# Antibody Variants Against Sigma-70 Region 4

The target was region 4 of sigma-70 from Ruminococcus: MDTGIPDTSRSASCDDKIISALINEFLDTLTQNKCDMFVKRYWYGESIEQIAKEMGFTNSKVKTTLHRTREGLRKFLEKKGVSP

The starting antibody Fv had a heavy chain (HC) and a light chain (LC), each numbered sequentially: VH: QVQLQQSGDDLVKPGASVKLSCKASGYDFTDDFMDWIKQRPGQGLEWIGRIEPNTGNTYYNEIFKGKATLTVDISSSTAYIQLSSLSSEDSAVYFCARDDDGEPGFAYWGQGTSVTVSS VL: DIQMTQSPASLSASVGETVTITCRTSGDISYFLAWYQQKQGKSPQLLVYNADDLADGVPSRFSGSGSVTQYTLKISSLQPEDFGNYYCQHSKSRLVTFGGGTKVEIK

The predicted pose of the binder on its target:
Amino acid sequence: MDTGIPDTSRSASCDDKIISALINEFLDTLTQNKCDMFVKRYWYGESIEQIAKEMGFTNSKVKTTLHRTREGLRKFLEKKGVSP
Amino acid sequence: QVQLQQSGDDLVKPGASVKLSCKASGYDFTDDFMDWIKQRPGQGLEWIGRIEPNTGNTYYNEIFKGKATLTVDISSSTAYIQLSSLSSEDSAVYFCARDDDGEPGFAYWGQGTSVTVSS
Amino acid sequence: DIQMTQSPASLSASVGETVTITCRTSGDISYFLAWYQQKQGKSPQLLVYNADDLADGVPSRFSGSGSVTQYTLKISSLQPEDFGNYYCQHSKSRLVTFGGGTKVEIK
């Protein structure tokens, strides 16, 4: 199954690779929809409206889902010793 | 309020198949996995598998591959499990369960369906 | 595959006592662990998720802790309604496993 995080540029630092691995571990707990939505937003830079149109959701649904996913990720990273 | 309403109990013969249903209400059916769990009398919980309703993607406990088939009908917000080639070891209560939105873990469970396989 | 061992299989305790239940895993499950209570003839009820987050409506005498391969459910000041069966559950790569269960009985 796809990890959900696309290969970044060769300029990615060691810290970026470690953080990306943790994010992938978290995203692996999610439905494919939530994982895809998160990657579209934060790796591909798509707007809420664009994501909603492409995936067949309302803008409100996309906003709420991304918010909850960010909060889950934040809690996970804190438990792994990565502070905001 | 989220509700998972499961189909009625079944008495079936060895070698037959049965299809159990779990109708969801009170949330967007496509938001989260729907999981199925087996519990034989006096025994613990055994995870069968899960399905993502929007994509049809399924994930199975290896020991249930070939035994269980998970499907959904999005238009009726209903998940199904089909159990094939039934034997006495399949006699159990079968639960459906769903994660809370944004908080992983099975916060919502159906009431369970008892399947009894008898000769 | 990640194996999960829940202990003890059963315990007896009096009302007002504090008990602990442990779930050990063969590999790191990164806090993706939940605890459930099940009364006889009923569906399980979620108590704790993400190892230490208390589910809505669950009394504060329940608490979860642990990391990596060892996780614990603590029930402080047992009440009559706390007797029953308890299960841990982990998930990884979208797959789920339950622990073997712990029966908590009144002494």
């Amino acid at each position: 199954m796809d990890t959900g995080i696309p290969d970044t540029s060769r300029s990615a630092s060691c810290d970026d690779k470690i953080i990306s691995a943790l994010i992938n571990e978290f995203l692996d707990t999610l439905t494919q929809n939530k994982c895809d939505m998160f990657v579209k937003r934060y790796w591909y830079g798509e707007s809420i409206e664009q994501i909603a149109k492409e995936m067949g959701f309302t803008n409100s649904k996309v906003k709420t889902t991304l918010h909850r996913t960010r909060e889950g990720l934040r809690k996970f990273l804190e438990k792994k010793g990565v502070s905001p | 309020q989220v509700q998972l309403q499961q189909s009625g109990d079944d008495l079936v013969k060895p070698g037959a198949s049965v299809k159990l249903s779990c109708k969801a209400s009170g949330y967007d059916f496509t938001d989260d996995f729907m999981d199925w769990i087996k519990q034989r009398p006096g025994q613990g919980l055994e995870w069968i598998g899960r399905i993502e309703p929007n994509t049809g993607n399924t994930y199975y406990n290896e020991i249930f591959k070939g035994k269980a088939t998970l499907t959904v009908d999005i238009s009726s917000s209903t998940a199904y499990i089909q159990l094939s080639s039934l034997s006495s070891e399949d006699s159990a209560v079968y639960f459906c369960a769903r994660d809370d939105d944004g908080e992983p873990g099975f916060a919502y469970w159906g009431q369970g369906t008892s399947v009894t396989v008898s000769s | 595959d990640i194996q999960m061992t829940q202990s003890p299989a059963s315990l007896s305790a009096s009302v007002g006592e504090t008990v602990t239940i442990t779930c050990r895993t063969s590999g790191d499950i990164s806090y993706f662990l939940a605890w459930y209570q099940q009364k006889q003839g009923k569906s399980p009820q979620l108590l704790v998720y993400n190892a230490d987050d208390l589910a809505d409506g669950v009394p504060s005498r329940f608490s979860g802790s642990g990391s990596v391969t060892q996780y614990t459910l603590k029930i402080s000041s047992l009440q009559p309604e706390d007797f029953g069966n308890y299960y841990c559950q982990h998930s990884k790569s979208r797959l789920v496993t339950f622990g073997g269960g712990t029966k908590v009985e009144i002494k």

All structures and binding outcomes here were computed predictions, with no measured affinities behind them.

## 1. HC position 33

Changing F to Y at HC position 33, in CDR-H1, decreased predicted affinity. The phenylalanine had rested against target L30 and T31, whereas tyrosine reached only T31. The added hydroxyl may have suited the nonpolar leucine poorly. The starting design remained the parent.

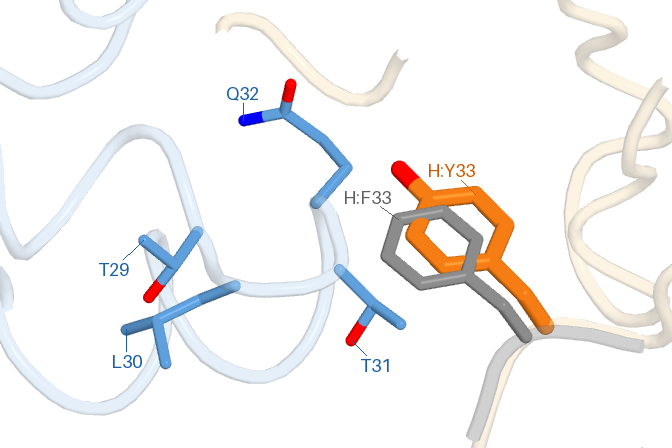
HC F to Y at position 33 near target T29, L30, T31 and Q32, with the old side chain gray, the new one orange and target residues blue. Only one of the repeated predictions is pictured each time, with dashes for its possible hydrogen bonds; the discussion ignores those that don't recur across predictions.

## 2. HC position 31

With D to K at HC position 31, in CDR-H1, the variant scored far below the parent. Aspartate had formed a salt bridge with target K61, so repulsion between two lysines was a plausible cause, although the variant could not be placed reliably on the target. The substitution was dropped.

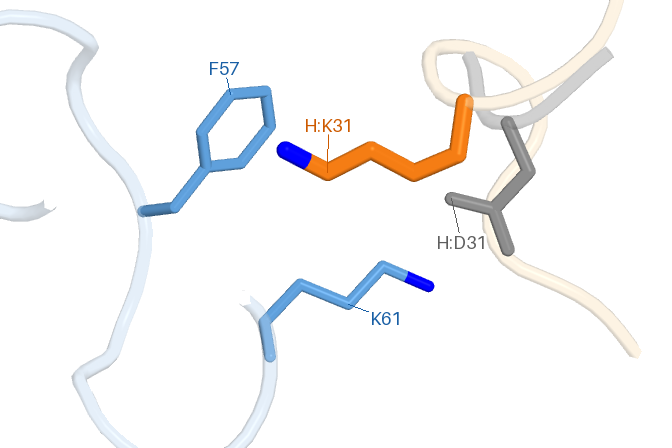
HC D to K at position 31 near target F57 and K61, with the variant overlaid on the parent's pose.

## 3. HC position 52 and LC position 94

Together, E to D at HC position 52 (CDR-H2) and R to K at LC position 94 (CDR-L3) increased predicted affinity. The shorter acid kept contact with target T31 and a hydrogen bond to the Q32 backbone, but lost the bond to N33. Lysine preserved the salt bridge with target D28 and bonded to that residue's backbone instead of L30's.

Elsewhere, the HC D31 backbone gained a hydrogen bond to target T31, and HC T55 settled against target Q32. Shorter side chains may have allowed a closer fit, though neither could be credited alone. Both were carried forward.

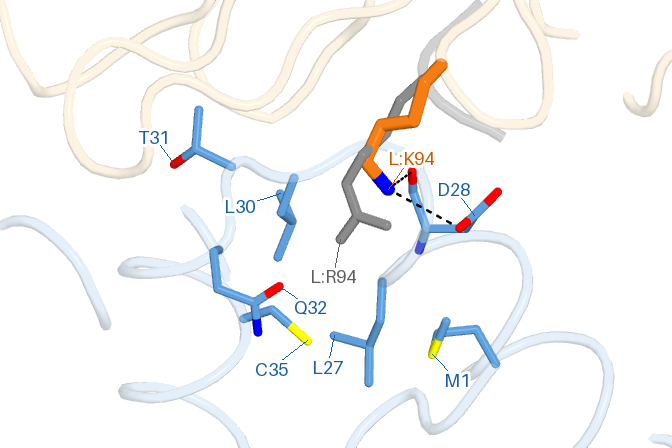
LC R to K at position 94 near target L27, D28, L30, T31 and Q32.

## 4. HC position 52 and LC position 31

A variant combining D to E at HC position 52 with Y to G at LC position 31 (CDR-L1) ranked lower. Glutamate recovered its earlier contacts, while the recently gained HC D31 and T55 contacts disappeared. Glycine gave up the tyrosine's packing against target K79 and K80 and its bond to the K79 backbone, and LC S30 lost a bond to target K80. Either substitution could have been responsible, and neither was kept.

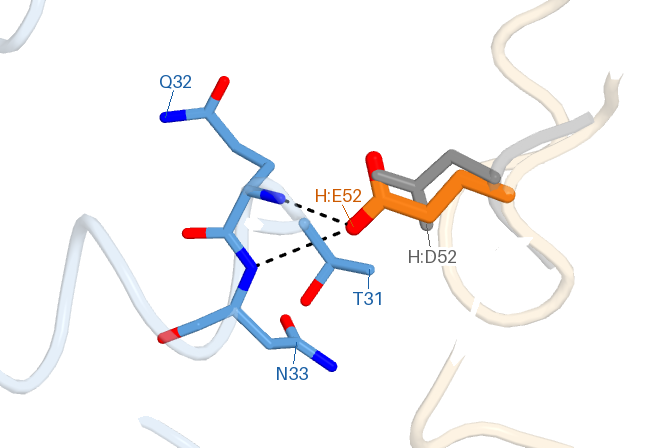
HC D to E at position 52 near target T31, Q32 and N33.

## 5. HC positions 28 and 33

Predicted affinity decreased sharply with D to W at HC position 28 and F to V at HC position 33, both in CDR-H1. Tryptophan traded a salt bridge with target K61 for contact with T58, and the smaller valine lost hold of target L30 and T31. The pose shifted, breaking the salt bridges from HC D31 to target K61 and HC D32 to target K34. New bonds from HC D31 to target T58 apparently could not compensate. The parent was retained.

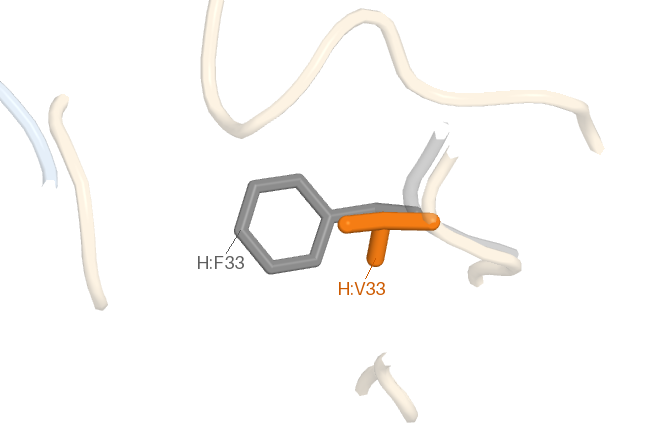
HC F to V at position 33, with the parent overlaid on the new pose and no target residue near enough to draw.

## 6. HC position 102

Replacing G with R at HC position 102, in CDR-H3, was computed to be favorable. Glycine had only grazed target T29, L30 and K34, whereas arginine lay against target R68. Guanidinium groups can stack despite their like charge, so added packing may have helped. The contacts did not fully explain the gain, since salt bridges from HC D101 to target R68 and HC E103 to target K75 were lost. This variant became the parent.

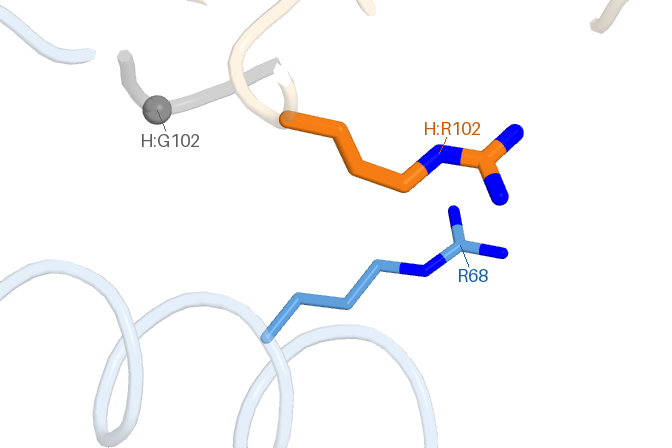
HC G to R at position 102 beside target R68, with the parent overlaid on the new pose.

## 7. LC position 31

Y to F at LC position 31 left predicted affinity essentially unchanged. Phenylalanine lost the hydrogen bond to the target K79 backbone but still lay against K79 and K80. This suggested that the ring, which suits the hydrocarbon stems of lysines, mattered more than the hydroxyl. The parent kept its tyrosine.

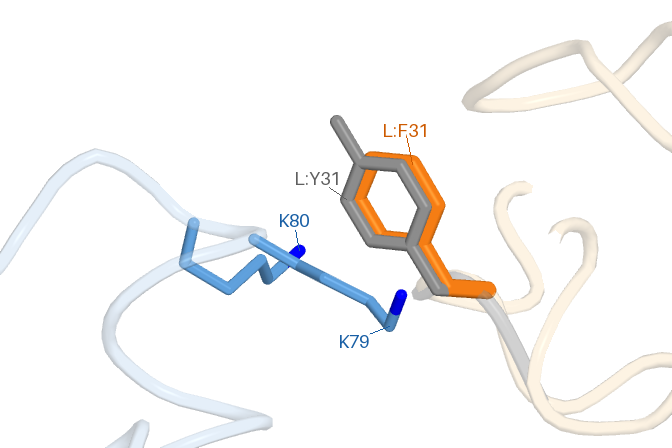
LC Y to F at position 31 beside target K79 and K80.

## 8. HC position 55 and LC position 31

Pairing T to N at HC position 55 (CDR-H2) with Y to F at LC position 31 gave a variant that ranked level with the parent. The ring behaved as before, while asparagine only brushed target Q32, where threonine had packed. Since the LC substitution was neutral alone, the threonine's contact probably contributed little. Neither was adopted.

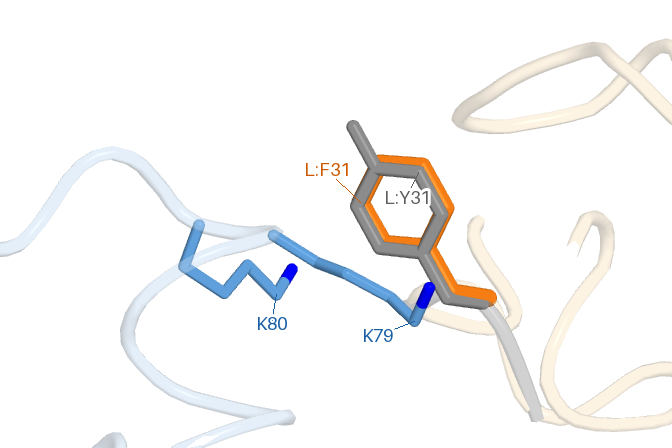
LC Y to F at position 31 in the double variant, beside target K79 and K80.

## 9. HC position 55 and LC position 30

T to G at HC position 55 with S to L at LC position 30 (CDR-L1) scored about the same as the parent. Glycine lost contact with target Q32. Serine had hydrogen-bonded to target E25 and K80 and touched F76, while leucine packed against all three, perhaps making up for the missing bonds. The parent stood.

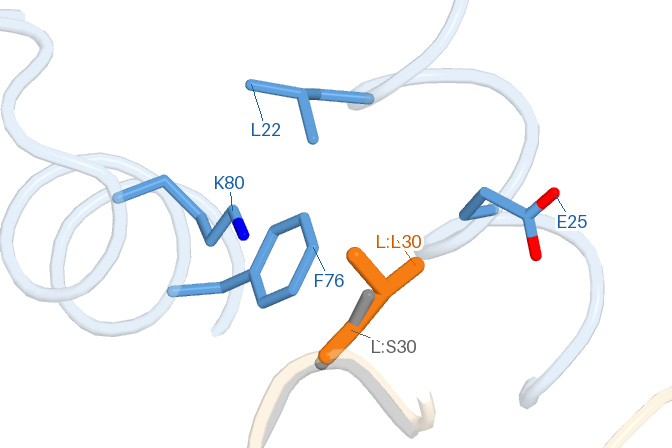
LC S to L at position 30 among target L22, E25, F76 and K80.

## 10. LC position 52

D to Y at LC position 52, in CDR-L2, underperformed in silico. Aspartate had formed a salt bridge with target K79, which the uncharged tyrosine scarcely reached. Losing that charge pair was the likely cost, and the aspartate was retained.

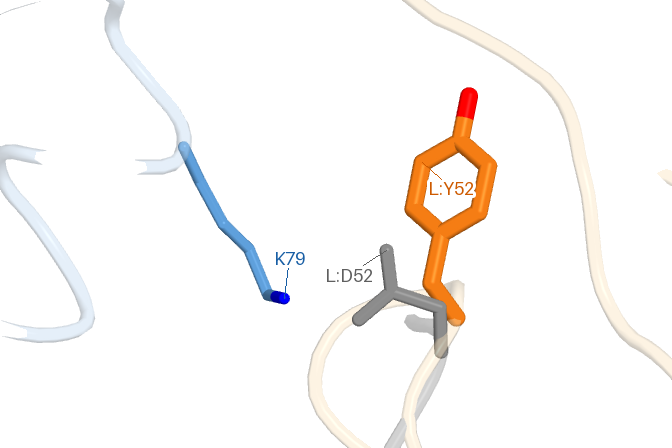
LC D to Y at position 52 near target K79.

## 11. HC position 33 and LC position 93

The combination of F to H at HC position 33 and S to Y at LC position 93 (CDR-L3) was computed to be unfavorable. Like tyrosine in variant 1, the polar histidine kept target T31 but lost L30. At LC position 93, two hydrogen bonds to target D28 gave way to a glancing contact. The recurring loss of L30 cast suspicion on histidine without isolating it. Both were discarded.

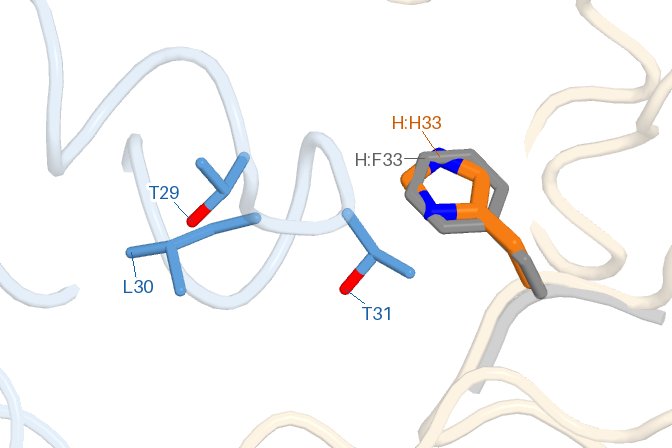
HC F to H at position 33 near target T29, L30 and T31.

## 12. HC positions 32 and 55

A variant with D to F at HC position 32 (CDR-H1) and T to N at HC position 55 scored below the parent. Phenylalanine could not replace the aspartate's salt bridge with target K34, and HC D101 lost its bridge to that lysine too. Asparagine again only brushed target Q32, as tolerated in variant 8, making phenylalanine the likelier cause in this parent. Neither was kept.

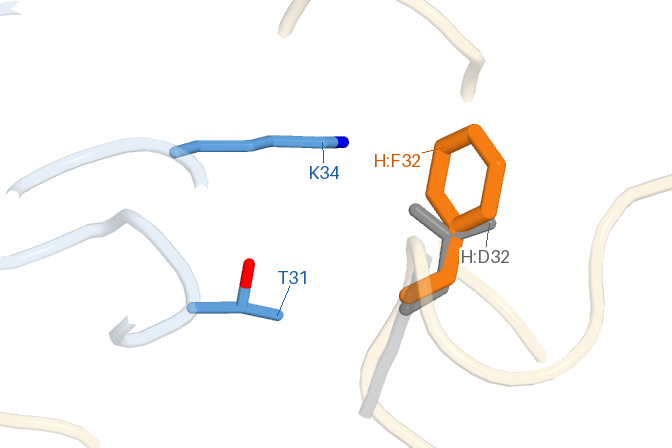
HC D to F at position 32 near target T31 and K34.

## 13. HC position 54 and LC position 53

N to E at HC position 54 (CDR-H2) plus D to E at LC position 53 (CDR-L2) made little difference to predicted affinity. The HC glutamate still touched target N33 but lacked the asparagine's hydrogen bond. The longer LC acid switched its salt bridge from target K79 to K75, and HC D100 and D101 gained bridges to target R68. These exchanges may have balanced out, and the parent was unchanged.

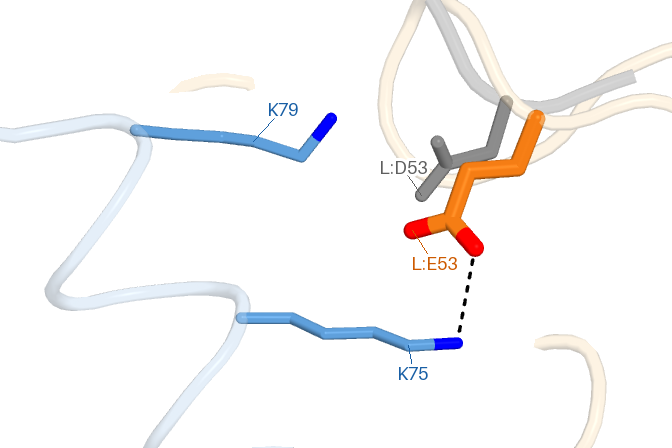
LC D to E at position 53 near target K75 and K79.

## 14. HC position 54 and LC positions 93 and 96

Three substitutions together outperformed the parent in silico: N to G at HC position 54, S to G at LC position 93, and V to S at LC position 96 (CDR-L3). The glycines surrendered hydrogen bonds to target N33 and D28, respectively, while neither residue at position 96 engaged the target consistently. Meanwhile, LC K92 gained packing and a salt bridge with target E25. A more flexible CDR-L3 may have permitted this, but no substitution was isolated. All three were carried forward.

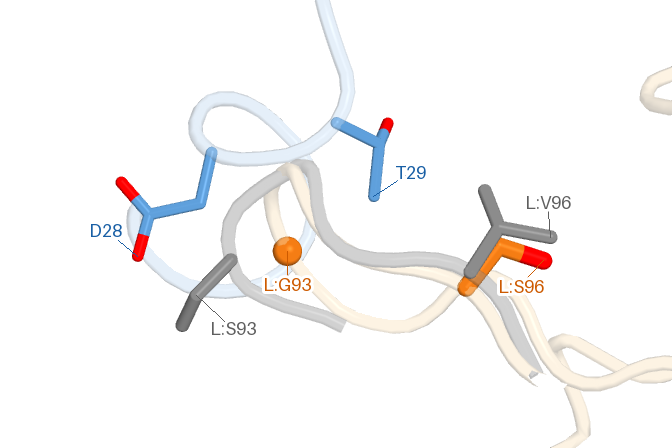
LC S to G at position 93 and V to S at position 96, with target D28 and T29.

## 15. HC positions 32 and 102 and LC position 29

With D to F at HC position 32, R to L at HC position 102, and I to V at LC position 29 (CDR-L1), the variant ranked alongside the parent. Phenylalanine again forfeited the salt bridge to target K34. This time, leucine packed against target K34, R68 and T69, and HC D101 gained contact with target L30 and hydrogen bonds to T31, possibly offsetting the loss. LC position 29 made no lasting target contact with either residue. None was adopted.

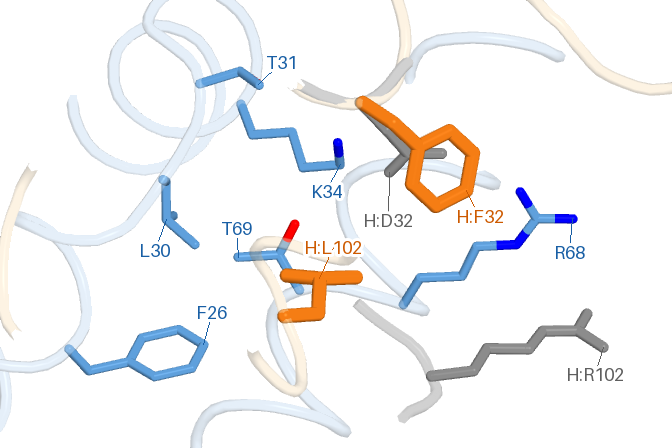
HC R to L at position 102 and D to F at position 32 near target T31, K34, R68 and T69, with the parent overlaid on the new pose.

## What the predictions favored

Variant 14 was the best overall, ranking far above the start with a confidently predicted interface. It carried HC D52, G54 and R102, and LC G93, K94 and S96.

Its sequence was: VH: QVQLQQSGDDLVKPGASVKLSCKASGYDFTDDFMDWIKQRPGQGLEWIGRIDPGTGNTYYNEIFKGKATLTVDISSSTAYIQLSSLSSEDSAVYFCARDDDREPGFAYWGQGTSVTVSS VL: DIQMTQSPASLSASVGETVTITCRTSGDISYFLAWYQQKQGKSPQLLVYNADDLADGVPSRFSGSGSVTQYTLKISSLQPEDFGNYYCQHSKGKLSTFGGGTKVEIK

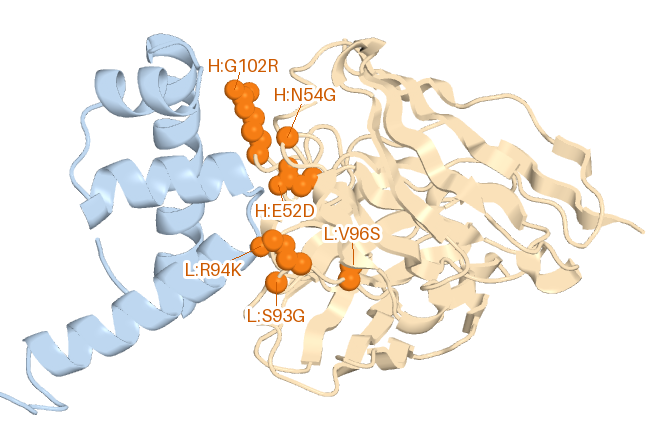
The final complex, with the target pale blue, the antibody pale orange, and side chains differing from the start as orange spheres.

The predictions favored acids facing the target's basic residues: HC D28 and D31 at K61, HC D32 and D101 at K34, HC D100 and D101 at R68, and LC D52 and D53 at K79. Acidic target E25 and D28 were met by LC K92 and K94, respectively.

For packing, they favored phenylalanine at HC position 33 against target L30 and T31, an aromatic ring at LC position 31 against target K79 and K80, and arginine over glycine at HC position 102 beside target R68. LC F32 covered target E25, T29 and F76. The short acid at HC position 52 and the glycines at HC position 54 and LC position 93 were favored only in combinations, while HC position 55 appeared permissive.

The predictions argued against a positive charge at HC position 31, polar or smaller replacements for HC F33, and aromatics in place of salt-bridging acids unless other contacts compensated.